# Reading the interface between a minibinder and a TIR protein

The target is a TIR protein from the Bacteroidota/Chlorobiota group, possibly just one domain of it.

Target sequence: MKKIFISYSKQDLRLVNKFIEHLSALQRDGKVSHWYCSELEAGSVWNDEIQKHLEEADIACFMVSPNFMKTDYIHEHEIKKAFERKDKDPNFKIVPIILNFCRWTTVNNDLGKFTALPYTAKPVMDFKNQDMAWYIIEECLRLMIDNDLNPTGENFYNNQKLPTDVLKIYNRIVEGKVDNDNV

Starting binder: DIEEEIQRFLYRAGDAIDDSEASPEEKVALYFLARYFASQVRSLDSPEAQEEALRNAESLLRRLIEAADERSQ

Predicted starting complex, target first:
């Protein structure tokens, strides 16, 4: 089971609570054991508790929004520490979750290197049905956990295999030919 | 900048998938495929190859969305 570190702005708490509902589903399915919430606001500072939980986590989820970006030094520090952890442990996963439109791909530490959920350019708030956005995020996390996927840049790019469940659906779409070779 | 073009591709893909009649399971798969195509484009050595691959990825994804729509009927 995976331990989750969640970093988010206090101003986004309503959206984060929806995410937590979906983490609870993953927990009931035995995919997630627990999570730590690093709630940020003006004046938040890096401390030993945050560092301990980031170092113990298997997956760090950054809840990205204009509100999150306004906490410049603290969120940048957390992201920098996550990159340092990733350099030491390739199995540590960094997952940006895009709540609303913002210039997150140009931030220092360059979160744009990671494949964001639900989509890099389509935030949760842009979905006509936001419940679908959360379903997609939950299912993508489930697939990543079940298949030990690493969504980091080079590892994800160099792995040309799709998850088995994705490949099955692709084959159904392309007229049912099943190939034992990778896609 | 190829990364800006990739982000536009991912946005258009997400929007088209969201608007489709594909099942929830098919939508998740299509989102993964779009990200997979983006990663393949990033791996190419030249801007011209990247731009061509991105056009091909968008065309292929559109056809997959259409096929998924028809299957959902």
């Amino acid at each position: 089971m995976k331990k989750i570190f969640i970093s988010y702005s206090k101003q986004d708490l309503r959206l984060v609570n929806k995410f937590i509902e979906h983490l609870s589903a993953l927990q009931r399915d035995g995919k997630v054991s627990h999570w730590y919430c690093s709630e940020l606001e003006a004046g938040s500072v890096w401390n030993d508790e945050i560092q301990k939980h980031l170092e113990e986590a298997d997956i760090a989820c950054f809840m990205v929004s204009p509100n999150f970006m306004k906490t410049d030094y603290i969120h940048e520090h957390e992201i920098k520490k996550a990159f340092e952890r990733k350099d030491k442990d390739p199995n540590f996963k960094i997952v940006p979750i895009i709540l609303n439109f913002c210039r997150w791909t140009t931030v220092n530490n360059d979160l744009g290197k990671f494949t964001a959920l639900p989509y890099t350019a389509k935030p949760v708030m842009d979905f006509k049905n936001q419940d679908m956005a959360w379903y997609i995020i939950e299912e993508c996390l489930r697939l990543m956990i079940d298949n030990d996927l690493n969504p980091t840049g080079e590892n994800f790019y160099n792995n040309q295999k799709l998850p088995t469940d994705v490949l099955k659906i692709y084959n159904r779409i392309v007229e049912g030919k099943v190939d034992n070779d990778n896609v | 900048d190829i990364e800006e073009e990739i982000q536009r591709f991912l946005y258009r893909a997400g929007d088209a998938i969201d608007d489709s009649e594909a099942s929830p399971e098919e939508k998740v798969a299509l989102y993964f495929l779009a990200r997979y195509f983006a990663s393949q484009v990033r791996s190419l050595d030249s801007p011209e190859a990247q731009e061509e691959a991105l056009r091909n990825a968008e065309s292929l994804l559109r056809r997959l969305i259409e096929a998924a729509d028809e299957r959902s009927q």

The binder has 73 residues in three helices; every residue numbered above 100 here belongs to the target. Helix 2 lies along a largely nonpolar surface, with Tyr31 against Tyr119, Phe127 and Ile136, and Phe32 against Cys140, Leu143, Pro163 and Val166. On helix 1, Asp15 and Asp18 form salt bridges with Lys122, and Asp19 with Lys128. Helix 3 rests on Tyr170, Arg172 and Ile173.

All structures and binding effects here are computed, not measured. Each mutant is made from, and compared with, the best design so far, called the reference.

## Mutant 1

How would asparagine in place of Phe37 and aspartate in place of Ser39 change the interaction with the target?

Prediction: It would strengthen it, and this mutant becomes the reference. Ser39 rests on Tyr157, whereas Asp39 lies against Asn155 and Phe156 and accepts hydrogen bonds from the backbone of Phe156 and Tyr157. Position 37 makes no steady contact either way. The new bonds are a plausible cause, though neither mutation is tested alone.

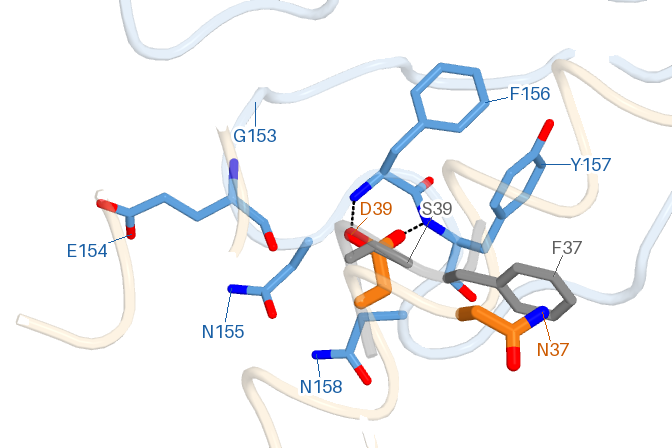
Asp39 and Asn37 with target residues Gly153 to Asn158; in close-ups, old side chains are gray, new ones orange and target residues blue. Each close-up shows one of several predicted models, with close polar atoms joined by dashes; the text follows the consensus of the predictions, so the two can differ.

## Mutant 2

What consequence do arginine in place of Tyr31, glutamine in place of Phe32 and leucine in place of Asp39 have for binding?

Prediction: Binding becomes much weaker, so the reference stays. No reliable complex emerges. Two aromatic rings on nonpolar patches give way to polar chains, and leucine cannot make aspartate's side-chain hydrogen bonds. Any of these could contribute.

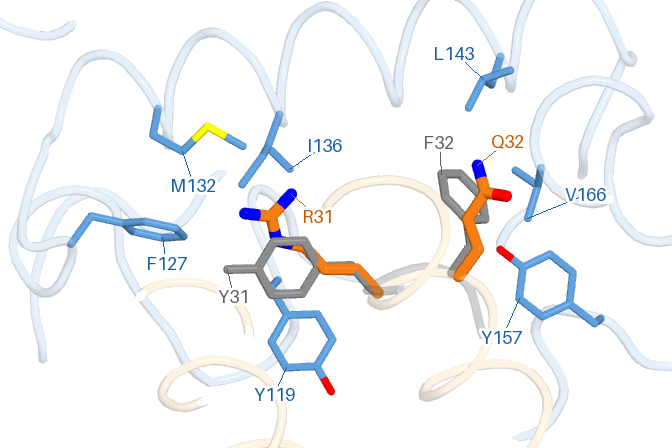
Gln32 and Arg31, laid onto the earlier pose, with target Tyr119, Phe127, Ile136, Leu143 and Val166.

## Mutant 3

Are glutamate in place of Gly14, phenylalanine in place of Ala29 and valine in place of Leu30 positive, negative or null for affinity?

Prediction: Strongly negative, most likely; none is kept. The binder's placement becomes uncertain. In the reference, Gly14 grazes Tyr119 and Lys122, Ala29 meets Ile169, and Leu30 meets Ile173. Enlarging the two small residues may crowd the interface.

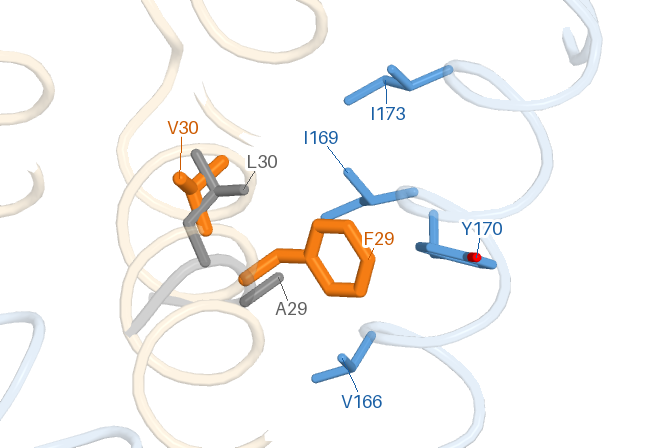
Phe29 and Val30 with target Val166, Ile169, Tyr170 and Ile173.

## Mutant 4

How would isoleucine in place of Ala13, methionine in place of Pro24 and tyrosine in place of Asp39 change the interaction?

Prediction: It likely wouldn't change it, and the reference stands. Ile13 lacks alanine's faint contact with Tyr119, and Met24 keeps Met132 but loses Tyr135. Tyr39 trades the backbone hydrogen bonds for packing on Gly153, Glu154, Tyr157 and Asn158, which may compensate.

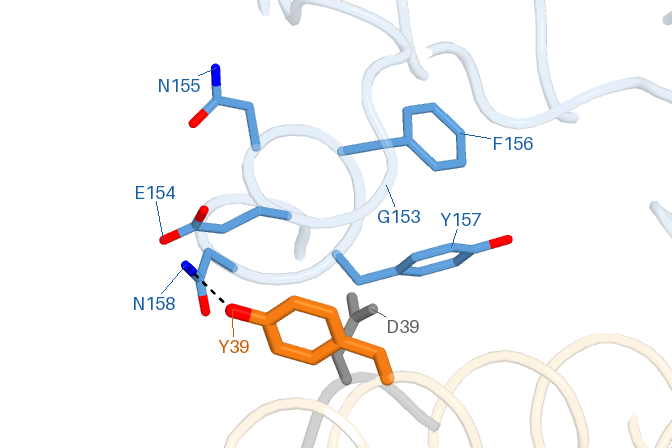
Tyr39 with target residues Gly153 to Asn158.

## Mutant 5

What consequence does histidine in place of Phe32 have for binding?

Prediction: Essentially none; Phe32 is retained. Phenylalanine touches Cys140, Leu143, Leu149, Phe156, Tyr157 and Val166, while histidine keeps only Phe156. The contacts do not explain this tolerance, though a flat ring may be enough here.

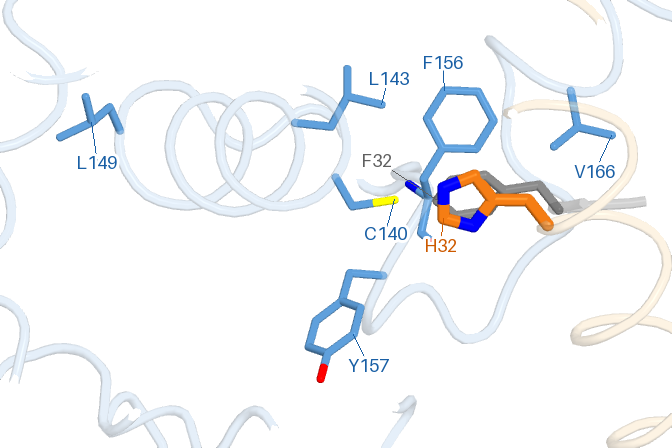
His32 with target Cys140, Leu143, Leu149, Phe156, Tyr157 and Val166.

## Mutant 6

Are tyrosine in place of Glu26 and isoleucine in place of Lys27 positive, negative or null for affinity?

Prediction: Very negative, most likely; both are dropped. The mutant has no dependable docked position. Glu26 lies on Ile169 and Ile173, and Lys27 on Met132. Their flexible chains can offer carbon for packing while their charged tips stay in water, which stiffer replacements may do poorly.

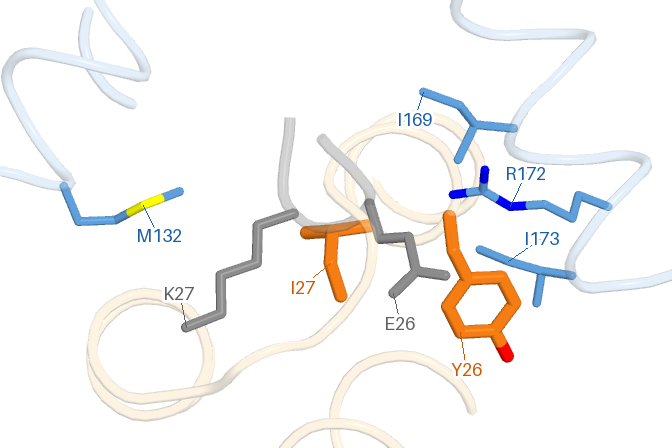
Tyr26 and Ile27, laid onto the earlier pose, with target Met132, Ile169, Arg172 and Ile173.

## Mutant 7

How would phenylalanine in place of Asp18 and arginine in place of Tyr36 change the interaction?

Prediction: It would weaken it greatly, so the reference is unchanged. No trustworthy pose results. Asp18 pairs with Lys122 and hydrogen-bonds to the backbone of Lys128; phenylalanine can do neither. Arginine also removes a ring from Tyr157 and Leu162, so the cause is not isolated.

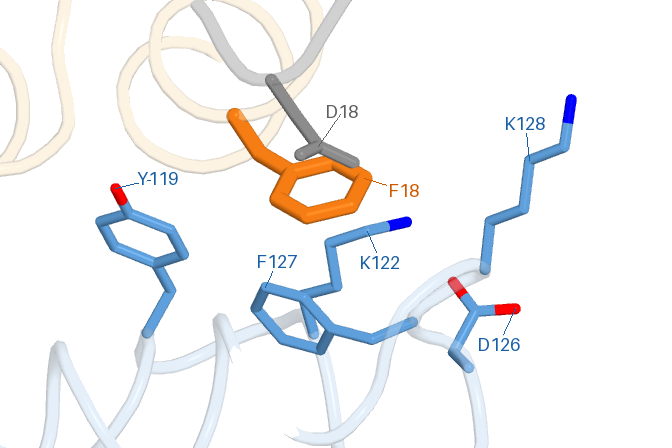
Phe18 with target Tyr119, Lys122, Asp126, Phe127 and Lys128.

## Mutant 8

What consequence does histidine in place of Tyr31 have for binding?

Prediction: Binding becomes much stronger, making this the new reference. His31 keeps Ile136, gives up Tyr119 and Phe127, and hydrogen-bonds to Thr120. The binder shifts, bringing Phe32 onto Tyr119 and Leu33 onto Tyr157, while Leu10 leaves Tyr119. A smaller ring with a polar partner probably lets helix 2 seat better.

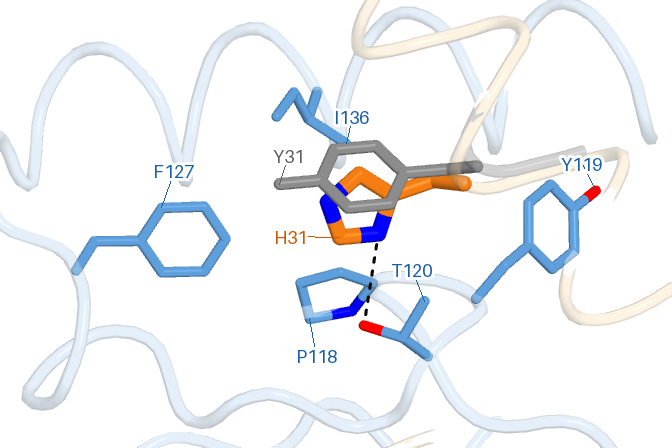
His31 with target Pro118, Tyr119, Thr120, Phe127 and Ile136.

## Mutant 9

Are tyrosine in place of Leu10, glutamine in place of Asp18 and threonine in place of Glu26 positive, negative or null for affinity?

Prediction: Sharply negative, most likely; the reference holds. Tyr10 still meets Thr120, and Gln18 preserves aspartate's contacts, though without its charge. Thr26 no longer reaches Ile169 or Ile173. Elsewhere, hydrogen bonds from Tyr36 to Gln160 and Asn37 to Tyr157 disappear. Lost charge and lost reach may both matter.

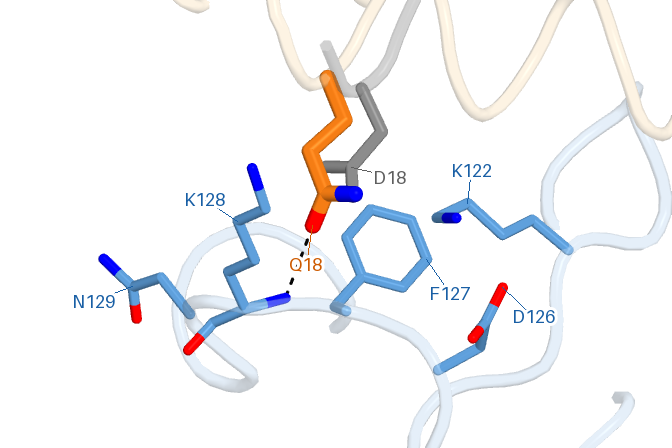
Gln18 with target Lys122, Asp126, Phe127, Lys128 and Asn129.

## Mutant 10

How would arginine in place of Glu70 change the interaction?

Prediction: It would probably make little difference, and Glu70 stays. Neither side chain steadily touches the target, which may be why reversing the charge is tolerated. Nearby, Ala67 gains contact with Lys177.

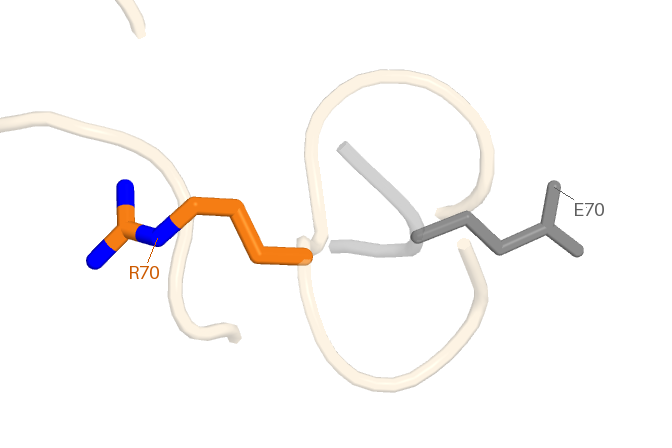
Arg70, with no target residue close enough to draw.

## Mutant 11

What consequence do arginine in place of Lys27, leucine in place of Ala67 and asparagine in place of Ser72 have for binding?

Prediction: Binding becomes stronger, and all three join the reference. Ala67 only brushes Ile173 and Lys177, whereas the longer leucine packs against both. Arg27 keeps the Met132 contact, and position 72 stays clear of the target. Phe32 gains Leu149 and Phe156, while Tyr36 loses its bond to Gln160. Leucine filling a gap is a reasonable but unisolated explanation.

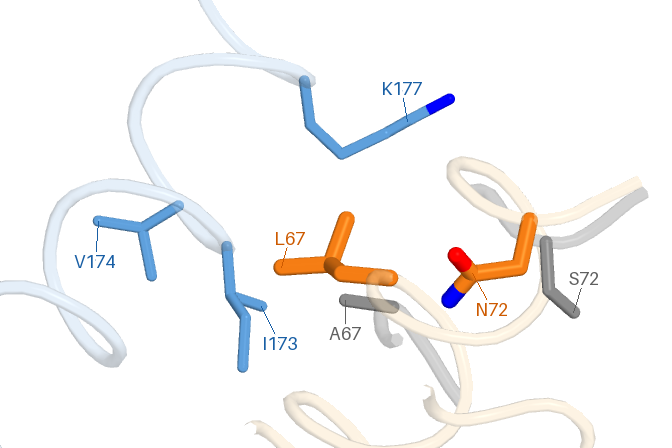
Leu67 and Asn72 with target Ile173, Val174 and Lys177.

## Mutant 12

Are histidine in place of Pro24, aspartate in place of Glu25 and aspartate in place of Glu70 positive, negative or null for affinity?

Prediction: Heavily negative, most likely; none carries forward. His24 loses proline's packing on Met132 and Tyr135, and the shorter aspartates lose the glutamates' marginal contacts. The binder moves, and Phe32 leaves Phe156 and Leu162. Since Met24 keeps Met132 in a tolerated mutant, nonpolar contact there may matter more than proline itself.

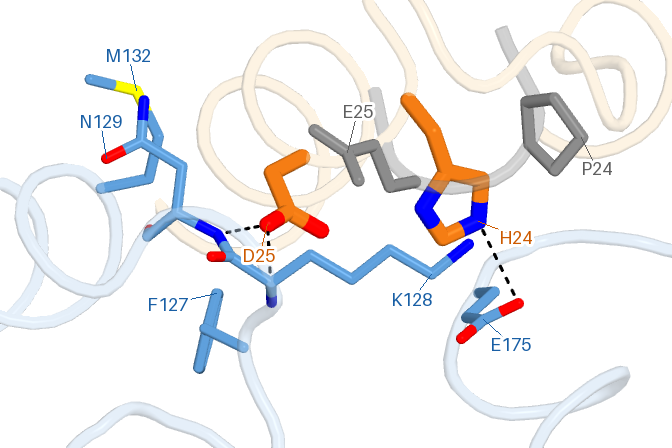
Asp25 and His24, with the old binder laid onto the new pose, and target Phe127, Lys128, Asn129, Met132 and Glu175.

## Mutant 13

How would valine in place of Ala13, serine in place of Asp19 and glutamine in place of Phe32 change the interaction?

Prediction: It would weaken it severely, leaving the reference in place. Val13 loses a light touch on Thr120, and Ser19 loses the Lys128 salt bridge. Gln32 abandons phenylalanine's nonpolar patch and only skims Thr120. The binder shifts, pulling Glu26 and Ala29 off Ile169. Unlike histidine, glutamine has no ring, which may matter alongside the lost charge pair.

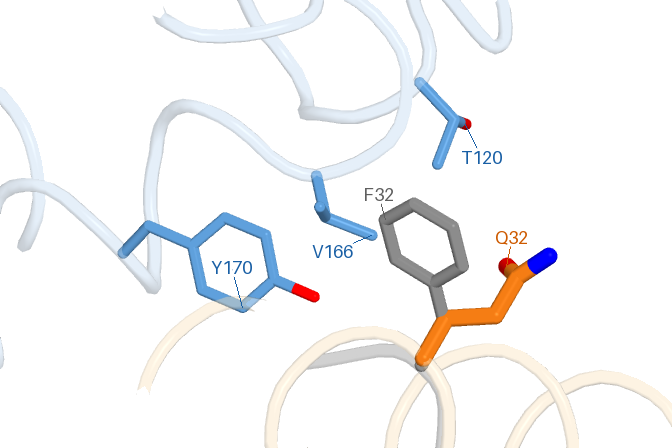
Gln32, with the old binder laid onto the new pose, and target Thr120, Val166 and Tyr170.

## Mutant 14

What consequence do tyrosine in place of Asp18, serine in place of Pro24 and histidine in place of Arg35 have for binding?

Prediction: Binding becomes far weaker, and all three are discarded. The complex cannot be modelled with confidence. Each mutation alters an existing contact: Asp18 with Lys122, Phe127 and Lys128; Pro24 with Met132 and Tyr135; and the long Arg35 with Thr115, Tyr119 and Phe156. Their shares cannot be separated.

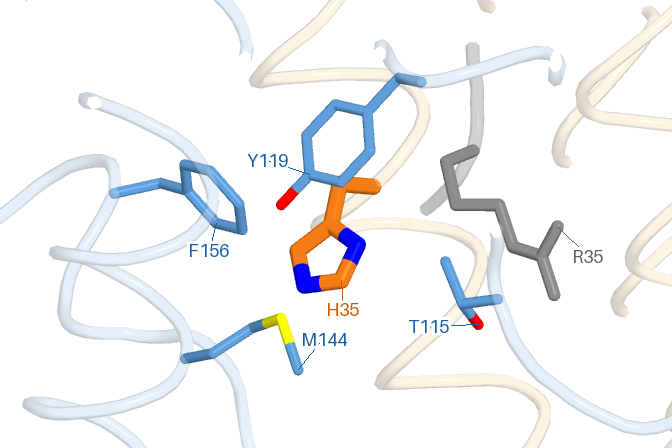
His35 with target Thr115, Tyr119, Met144 and Phe156.

## Mutant 15

Is serine in place of Asp18 positive, negative or null for affinity?

Prediction: Strongly negative, most likely, so Asp18 remains. This mutation alone leaves the binder without a convincing pose. Serine is uncharged and may be too short to reach the Lys128 backbone. Every replacement tried here removes the negative charge, and each such mutant fares much worse, suggesting that a carboxylate suits this lysine-flanked site.

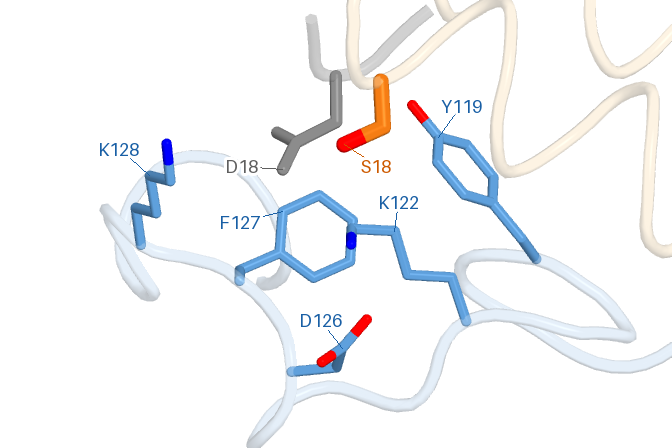
Ser18 with target Tyr119, Lys122, Asp126, Phe127 and Lys128.

## The resulting design

Mutant 11 is the best overall, with a confidently modelled interface and far better predicted binding than the start. It carries Arg27, His31, Asn37, Asp39, Leu67 and Asn72.

Final binder: DIEEEIQRFLYRAGDAIDDSEASPEERVALHFLARYNADQVRSLDSPEAQEEALRNAESLLRRLIELADERNQ

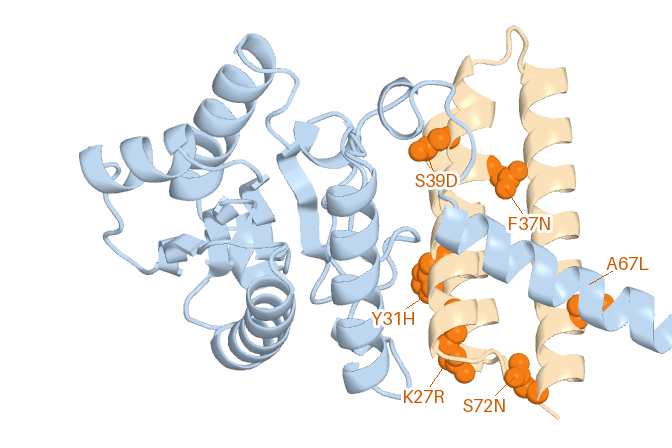
The whole final complex, with the target pale blue, the binder pale orange and side chains differing from the start as orange spheres.

## What this target wants

The predictions favor histidine at binder position 31, hydrogen-bonded to Thr120, and aspartate at 18, beside Lys122 and Lys128. Single mutations support both. Asp15 and Asp19 supply salt bridges to the same lysines.

Along helix 2, they favor a ring at 32, nonpolar packing at 24, 28 and 33, and long side chains at 26, 27 and 35, though much of this rests on combined mutations or contacts alone. Leucine at 67 appears to suit Ile173 and Lys177. Position 39 looks more permissive and has no steady contact in the final complex.

Above all, the predictions argue against removing the charge at 18. More tentatively, avoid glutamine at 32, polar residues at 24, bulk at 14 or 29, and replacing Glu26 or Tyr36.